The target is a FUR family transcriptional regulator from Aeropyrum.

Target sequence: MDDKQLYQVLNMIRKRGMRLTPQRVALVKYVLGNVEKHESLREIHEKISRDMPGISVSTVYHTLKLLEELGFIKTFEINGKIHIDRPHFHINLHCLDTGKITDMDVDLGGIAEKLGESGLKIRNIIVEVENCDQSQGKHE

Starting binder: NRKLLEKLFAQVAQIMEAAAPRIRDEEAYLQKVFAFIKRWMKKNGFSEAEYQRAKASVRKNMGPYVRYATAQN

Backbone model:
Amino acid sequence: MDDKQLYQVLNMIRKRGMRLTPQRVALVKYVLGNVEKHESLREIHEKISRDMPGISVSTVYHTLKLLEELGFIKTFEINGKIHIDRPHFHINLHCLDTGKITDMDVDLGGIAEKLGESGLKIRNIIVEVENCDQSQGKHE
Amino acid sequence: NRKLLEKLFAQVAQIMEAAAPRIRDEEAYLQKVFAFIKRWMKKNGFSEAEYQRAKASVRKNMGPYVRYATAQN
Repeated sequence: MDDKQLYQVLNMIRKRGMRLTPQRVALVKYVLGNVEKHESLREIHEKISRDMPGISVSTVYHTLKLLEELGFIKTFEINGKIHIDRPHFHINLHCLDTGKITDMDVDLGGIAEKLGESGLKIRNIIVEVENCDQSQGKHE
Repeated sequence: NRKLLEKLFAQVAQIMEAAAPRIRDEEAYLQKVFAFIKRWMKKNGFSEAEYQRAKASVRKNMGPYVRYATAQN
């Protein structure tokens, strides 16, 4: 993510009335540069707190929800924990063996088309898988 | 002391926000912030190594704010 894109996001946050503190700017830059990691709210808070003591979990949560409202990320919940995600449509593979979440880009046109005929929109797709250590990248 | 470091970072953020309308040169401003951190940490008994870690943390995490504020001015 380049500085132009970051500044556009920061300006949109400011226009929504959220104060642009140094901590929030650092958080926004971190989150938008690391969406592919599918980190949880807790993991994000822990990483930012290590380098910037005093940032609250509430600040992290509200900043993430604003970024989602603005369309820059998505959030989803696995086992009661909120995770960040890329805003573009894809499958999230949840490996039950390792707890890892990875992206899978698969054409779901038939499924998406059928749901669209009923006026339904897919928000998220989570596929739980097993045996990840033995078939990483070849299982499909 | 974690409590002292939390106080330091709160004061740094306060100083940076107050100066934001006047930030024109990112590096020059960061050097002023680093001078404040150095004086504060020396006064509170922190080592040079601890100062260097705090300085690196501020540059990594608050540098984007300074660049944004510079671009607005």

Nothing here was measured: all structures and all effects on binding are computed predictions.

## Candidate 1

When introduced into the binder, R22T and R24E are predicted to impair binding. Neither R22 in helix 1 nor R24 in the following loop steadily touches the target, so contacts do not explain why the candidate lacks a reliable bound structure. The starting binder remains the parent, the best design so far.

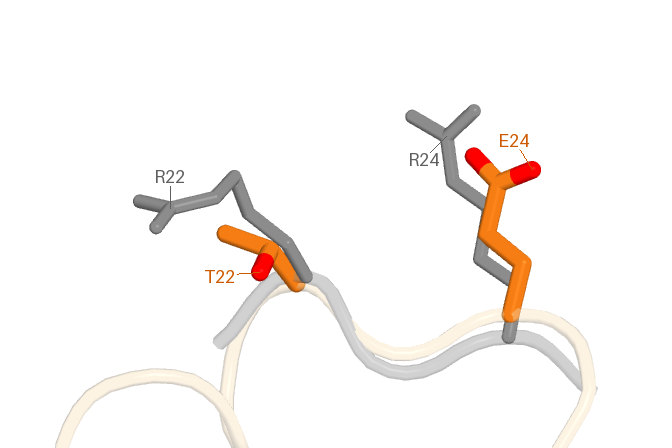
R22T and R24E overlaid on the parent's pose, with old side chains gray and new ones orange; target residues, blue in close-ups, are too distant to appear. These views use one predicted model apiece and draw its polar contacts as dashes; the text goes by what most predictions agree on, which may be fewer bonds.

## Candidate 2

Four changes are made: E6D, F9M, N61P and Y65D. The predicted outcome for binding is a large decline. In the parent, E6 lies against target P53 and G54, F9 against P53, N61 against M52, and Y65 against T21, P22 and V25. The candidate cannot be placed with confidence. A carboxylate facing a largely nonpolar patch, or a further proline in helix 3, could be responsible.

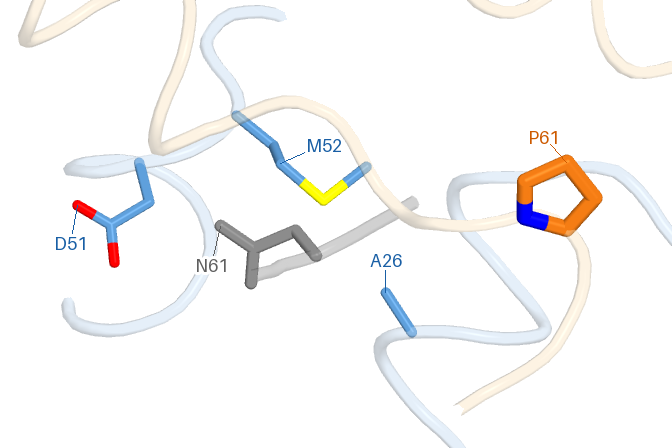
N61P overlaid on the parent's pose, with target A26, D51 and M52.

## Candidate 3

In the S57T, Y65L variant, predicted recognition of the target is far poorer than in the parent. Binder S57 hydrogen-bonds to the backbone of target D51, and threonine retains a hydroxyl. Leucine, however, lacks the flat ring that Y65 lays across target T21, P22 and V25. That loss may explain the uncertain pose, although neither change is isolated.

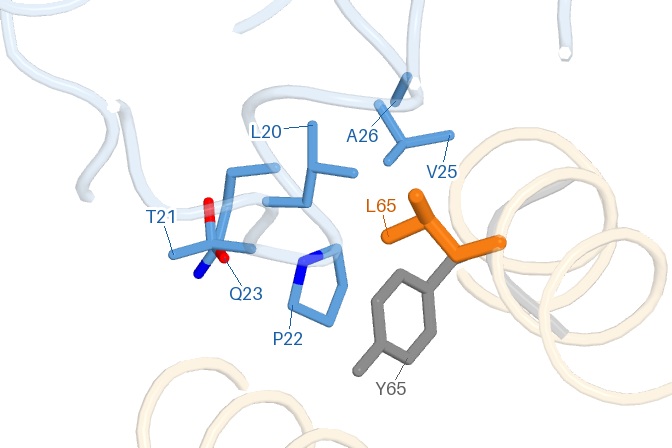
Y65L overlaid on the parent's pose, with target T21, P22, V25 and neighbors.

## Candidate 4

Introduced together, S57R, M62L, Y65R and R67K are predicted to impair binding severely. All lie in helix 3, where M62 meets target P22 and M52, and R67 forms a salt bridge with target D3. Lysine keeps that positive charge, but the arginines replace a small hydrogen-bonding group and an aromatic ring. Either could be disruptive, and no dependable pose emerges.

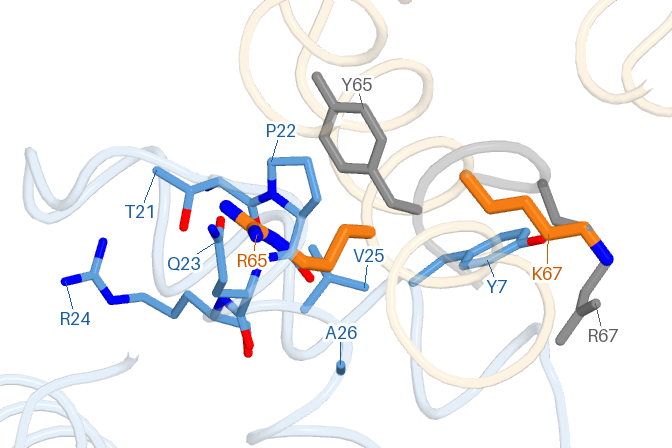
Y65R and R67K overlaid on the parent's pose, with target Y7, T21, P22, V25 and neighbors.

## Candidate 5

A single change is made, K60F, and the predicted outcome is a large decline in binding. Binder K60 in helix 3 pairs with target D51, whereas the candidate has no well-defined placement. Phenylalanine cannot form the salt bridge, and its bulky, nonpolar ring probably suits the neighboring carboxylate poorly.

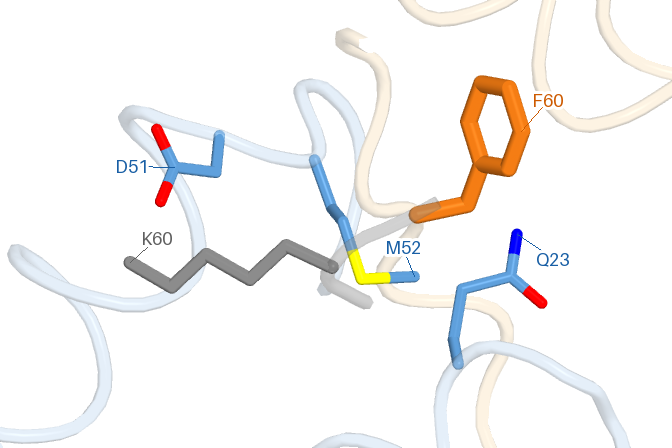
K60F overlaid on the parent's pose, with target Q23, D51 and M52.

## Candidate 6

In the E6W, A13Q, R67W, Y68I variant, modelled recognition is much poorer than in the parent. Binder Y68 rests against target Y7, L10, N11 and L20 and hydrogen-bonds to N11 and R14; isoleucine has neither its ring nor its hydroxyl. R67W removes the charge facing target D3, while E6W and A13Q add bulk near target P53 and P22, respectively. With the pose unresolved, these effects cannot be separated.

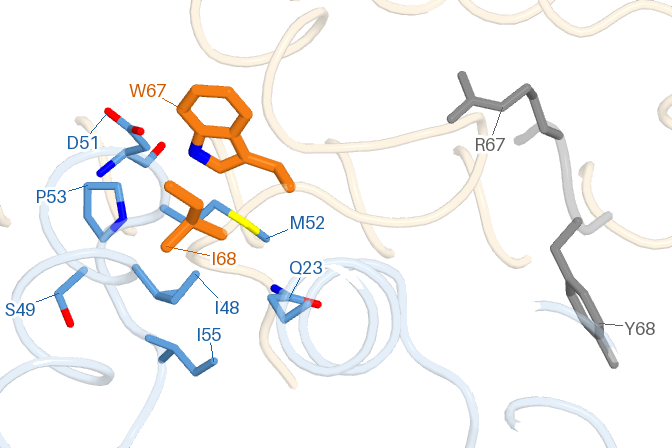
Y68I and R67W overlaid on the parent's pose, with target Q23, D51, M52, P53 and neighbors.

## Candidate 7

When introduced alone, M16R is predicted to impair binding severely. Binder M16 in helix 1 sits against the nonpolar ring of target P22. Arginine would bring a charge to that contact, a plausible reason why the candidate finds no convincing bound position.

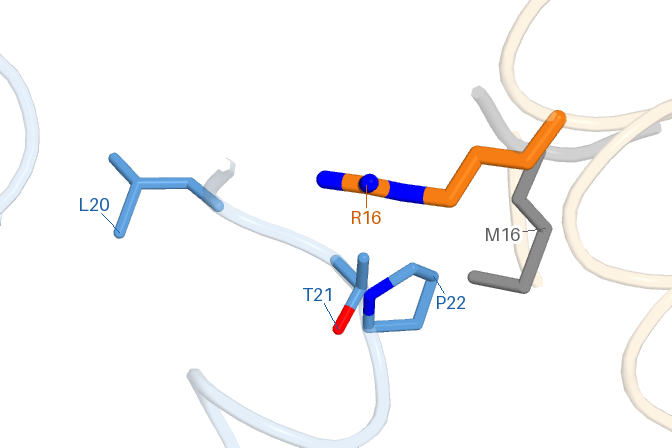
M16R overlaid on the parent's pose, with target L20, T21 and P22.

## Candidate 8

The binder receives one change, R67Y. The predicted outcome for binding is a decline, with an uncertain pose. Binder R67 pairs with target D3 but also lies near the like charge of target K29. Tyrosine removes both attraction and repulsion, and the result suggests that the attraction matters more.

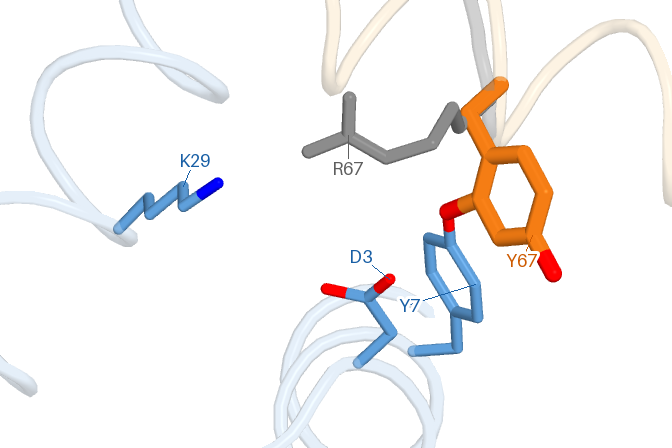
R67Y with target D3, Y7 and K29.

## Candidate 9

In the E6L, P64S variant, predicted recognition is greatly improved over the parent. Binder L6 keeps the contact with target P53 but not G54. In helix 3, S64 hydrogen-bonds to target K29, which proline only leaned against, and binder R67 no longer sits close to that lysine. The new bond and reduced repulsion may help, but neither change can be credited alone. This candidate becomes the parent.

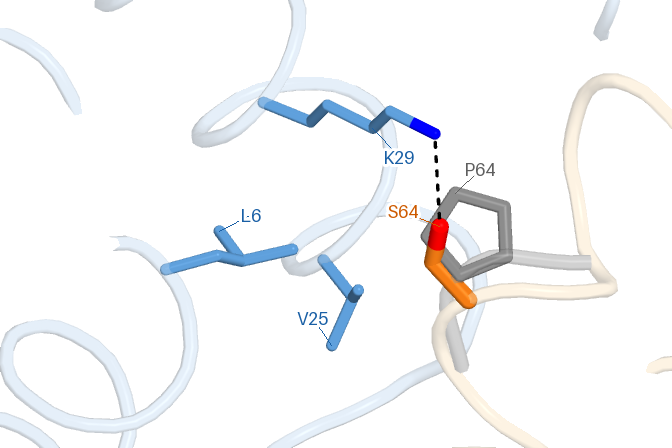
P64S with target L6, V25 and K29.

## Candidate 10

When introduced together, L6V, F9Q, E17L and R67Q are predicted to weaken binding sharply. Binder E17 and R67 lose the charges that pair with target R19 and D3, respectively, while the side chains covering target P53 become smaller or more polar. The missing salt bridges are a plausible, unisolated reason why no reliable complex is obtained.

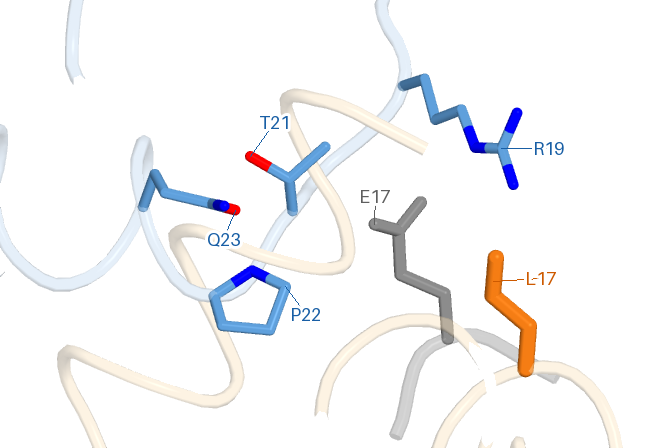
E17L overlaid on the parent's pose, with target R19, T21, P22 and Q23.

## Candidate 11

Two changes are made, E17N and S64G, and the predicted outcome is a large decline in binding. Binder E17 pairs with target R19 and touches T21 and P22; asparagine is shorter and neutral. Glycine gives up the hydrogen bond to target K29 and may loosen helix 3. Either could account for the poorly determined pose.

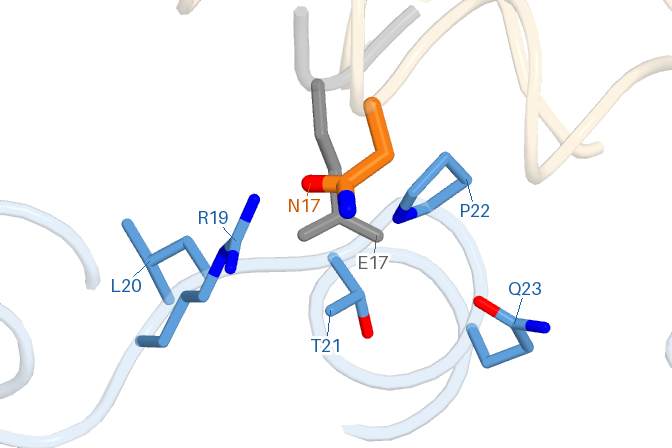
E17N with target R19, T21, P22 and neighbors.

## Candidate 12

In the R22T, S64P, Y65F, T70I variant, computed recognition is improved over the parent. Binder F65 covers target T21, P22 and V25 as tyrosine did, suggesting that the hydroxyl is dispensable. P64 trades the hydrogen bond to target K29 for packing, R67 again approaches that lysine, and binder F9 gains contact with target M52. Binder T22 and I70, like their predecessors, make no lasting target contact. The source of the gain is unresolved, and all four changes enter the new parent.

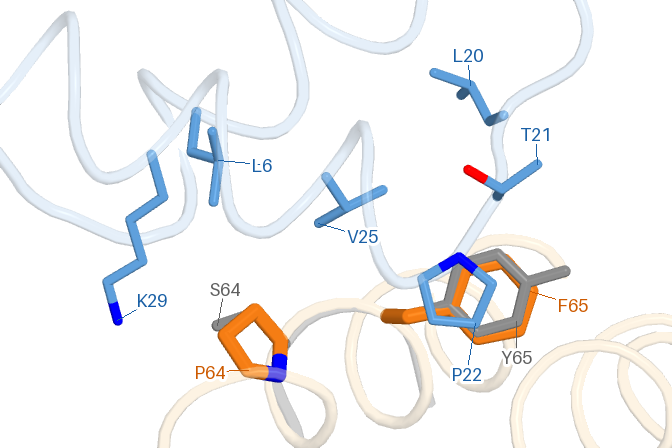
Y65F and S64P with target T21, P22, V25, K29 and neighbors.

## Candidate 13

Introduced into this parent, F9W and F65Y are predicted to impair binding severely, leaving the pose in doubt. Binder F9 fits against target M52 and P53, where tryptophan may be too large. Tyrosine at binder position 65 was accommodated in earlier parents, which casts more suspicion on F9W without proving it responsible.

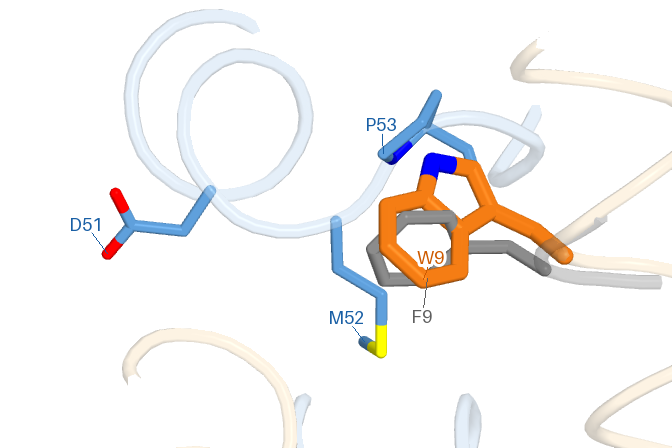
F9W overlaid on the parent's pose, with target D51, M52 and P53.

## Candidate 14

One change is made, F65M. The predicted outcome for binding is a large decline, with no trustworthy placement. Methionine is nonpolar but flexible, and probably cannot reproduce the broad, rigid face that binder F65 presents to target T21, P22 and V25.

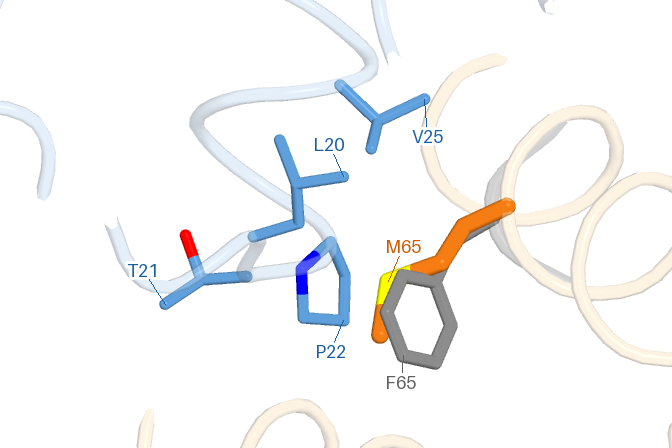
F65M overlaid on the parent's pose, with target L20, T21, P22 and V25.

## Candidate 15

In the F65I variant, predicted recognition is far poorer than in the parent, and the bound arrangement is uncertain. Isoleucine offers target T21, P22 and V25 a short, branched side chain in place of a ring. Together with the methionine result, this suggests that hydrophobicity alone is insufficient here.

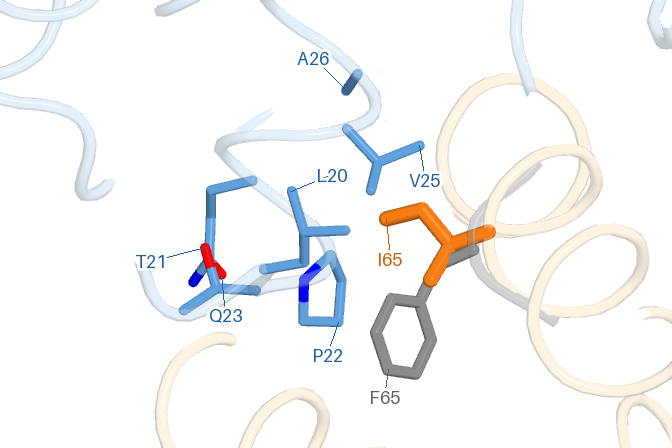
F65I overlaid on the parent's pose, with target T21, P22, V25 and neighbors.

## Candidate 16

When introduced together, F9Y and Y68H are predicted to weaken binding greatly. F9Y adds a hydroxyl near nonpolar target M52 and P53. Histidine is shorter than binder Y68 and may be unable both to cover target Y7, L10 and L20 and to hydrogen-bond with N11 and R14. No secure pose is available to distinguish these possibilities.

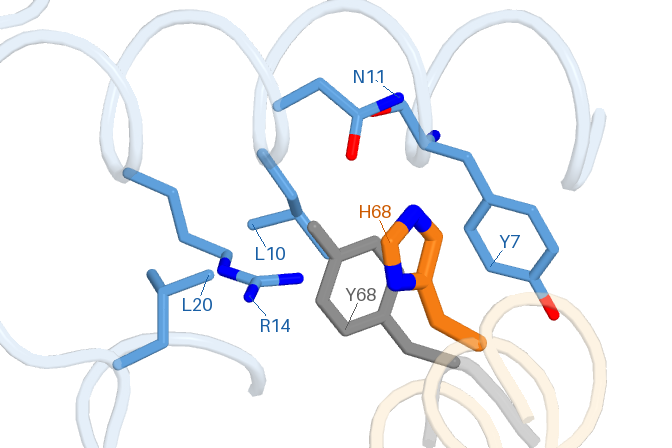
Y68H overlaid on the parent's pose, with target Y7, L10, N11, R14 and L20.

## Candidate 17

Two changes are made, F9V and A71Y. The predicted outcome for binding is essentially no change. Binder V9 keeps target P53 but loses M52, and Y71 touches target Y7 as alanine did. Binder N61 gains contact with target D51, while the K60 salt bridge to D51 disappears. Gains and losses may cancel, and that bridge appears dispensable in this setting, so the cost of K60F may partly reflect the ring it introduces. The parent is retained.

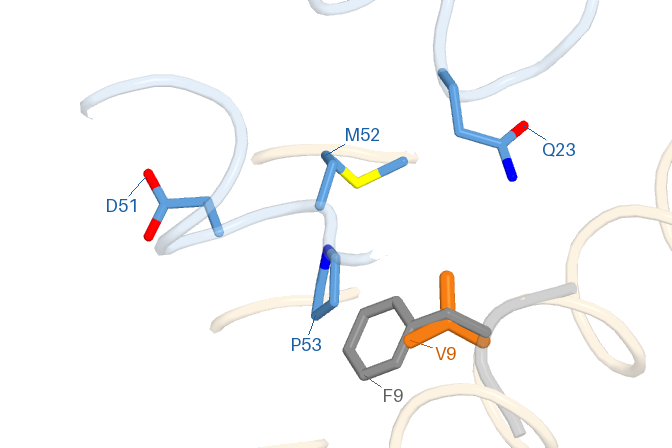
F9V with target Q23, D51, M52 and P53.

## Candidate 18

In the L6E variant, predicted recognition is improved over the parent. Restored to helix 1, E6 reaches both target P53 and G54, whereas leucine met only P53. Binder L5 also gains contact with P53, and Y68 stops packing against target N11 but keeps its hydrogen bond. Broader coverage of the target loop may explain the gain, since the glutamate forms no salt bridge. The change is kept.

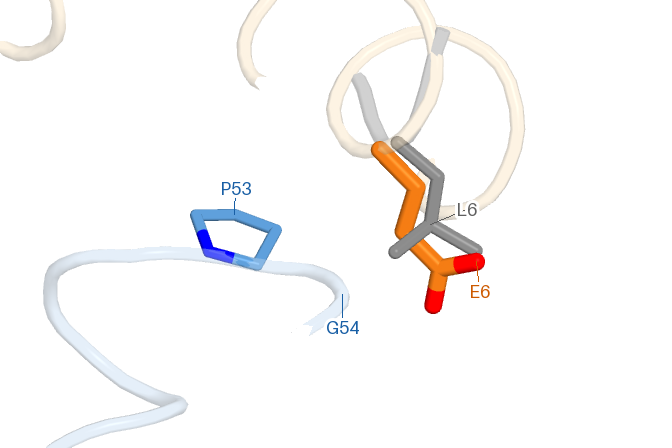
L6E with target P53 and G54.

## Final design and target preferences

The best design overall is candidate 18: NRKLLEKLFAQVAQIMEAAAPTIRDEEAYLQKVFAFIKRWMKKNGFSEAEYQRAKASVRKNMGPFVRYAIAQN

It differs from the start by R22T, Y65F and T70I, and is predicted to bind far better, with a confidently modelled interface. Both changes from candidate 9 have reverted, so their benefit seems to depend on context. Only F65 among the retained changes touches the target, but their individual contributions are unknown.

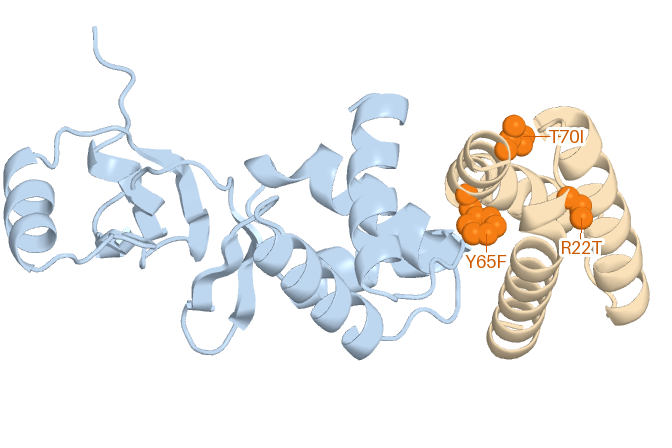
The final complex, with the target pale blue, the binder pale orange and side chains that differ from the start as orange spheres.

The predictions favor nonpolar coverage around target P22 by binder A13, M16, M62 and an aromatic ring at position 65, phenylalanine in the best design. Binder L5, E6 and F9 cover the target loop from M52 to G54. Position 9 appears to suit phenylalanine and tolerates valine alongside A71Y. Tyrosine is favored at binder position 68, combining packing against target Y7, L10 and L20 with hydrogen bonds to N11 and R14, although it was never changed alone.

Around these contacts, the predictions favor complementary polar groups: binder E17 for target R19, R67 for D3, and K60 and S57 for the side chain and backbone of D51, respectively. Single changes argue against arginine at binder position 16, phenylalanine at 60, methionine or isoleucine at 65, and tyrosine at 67. Combined changes suggest, less firmly, avoiding larger or more polar residues at 9, loss of the negative charge at 17, and replacement of Y68.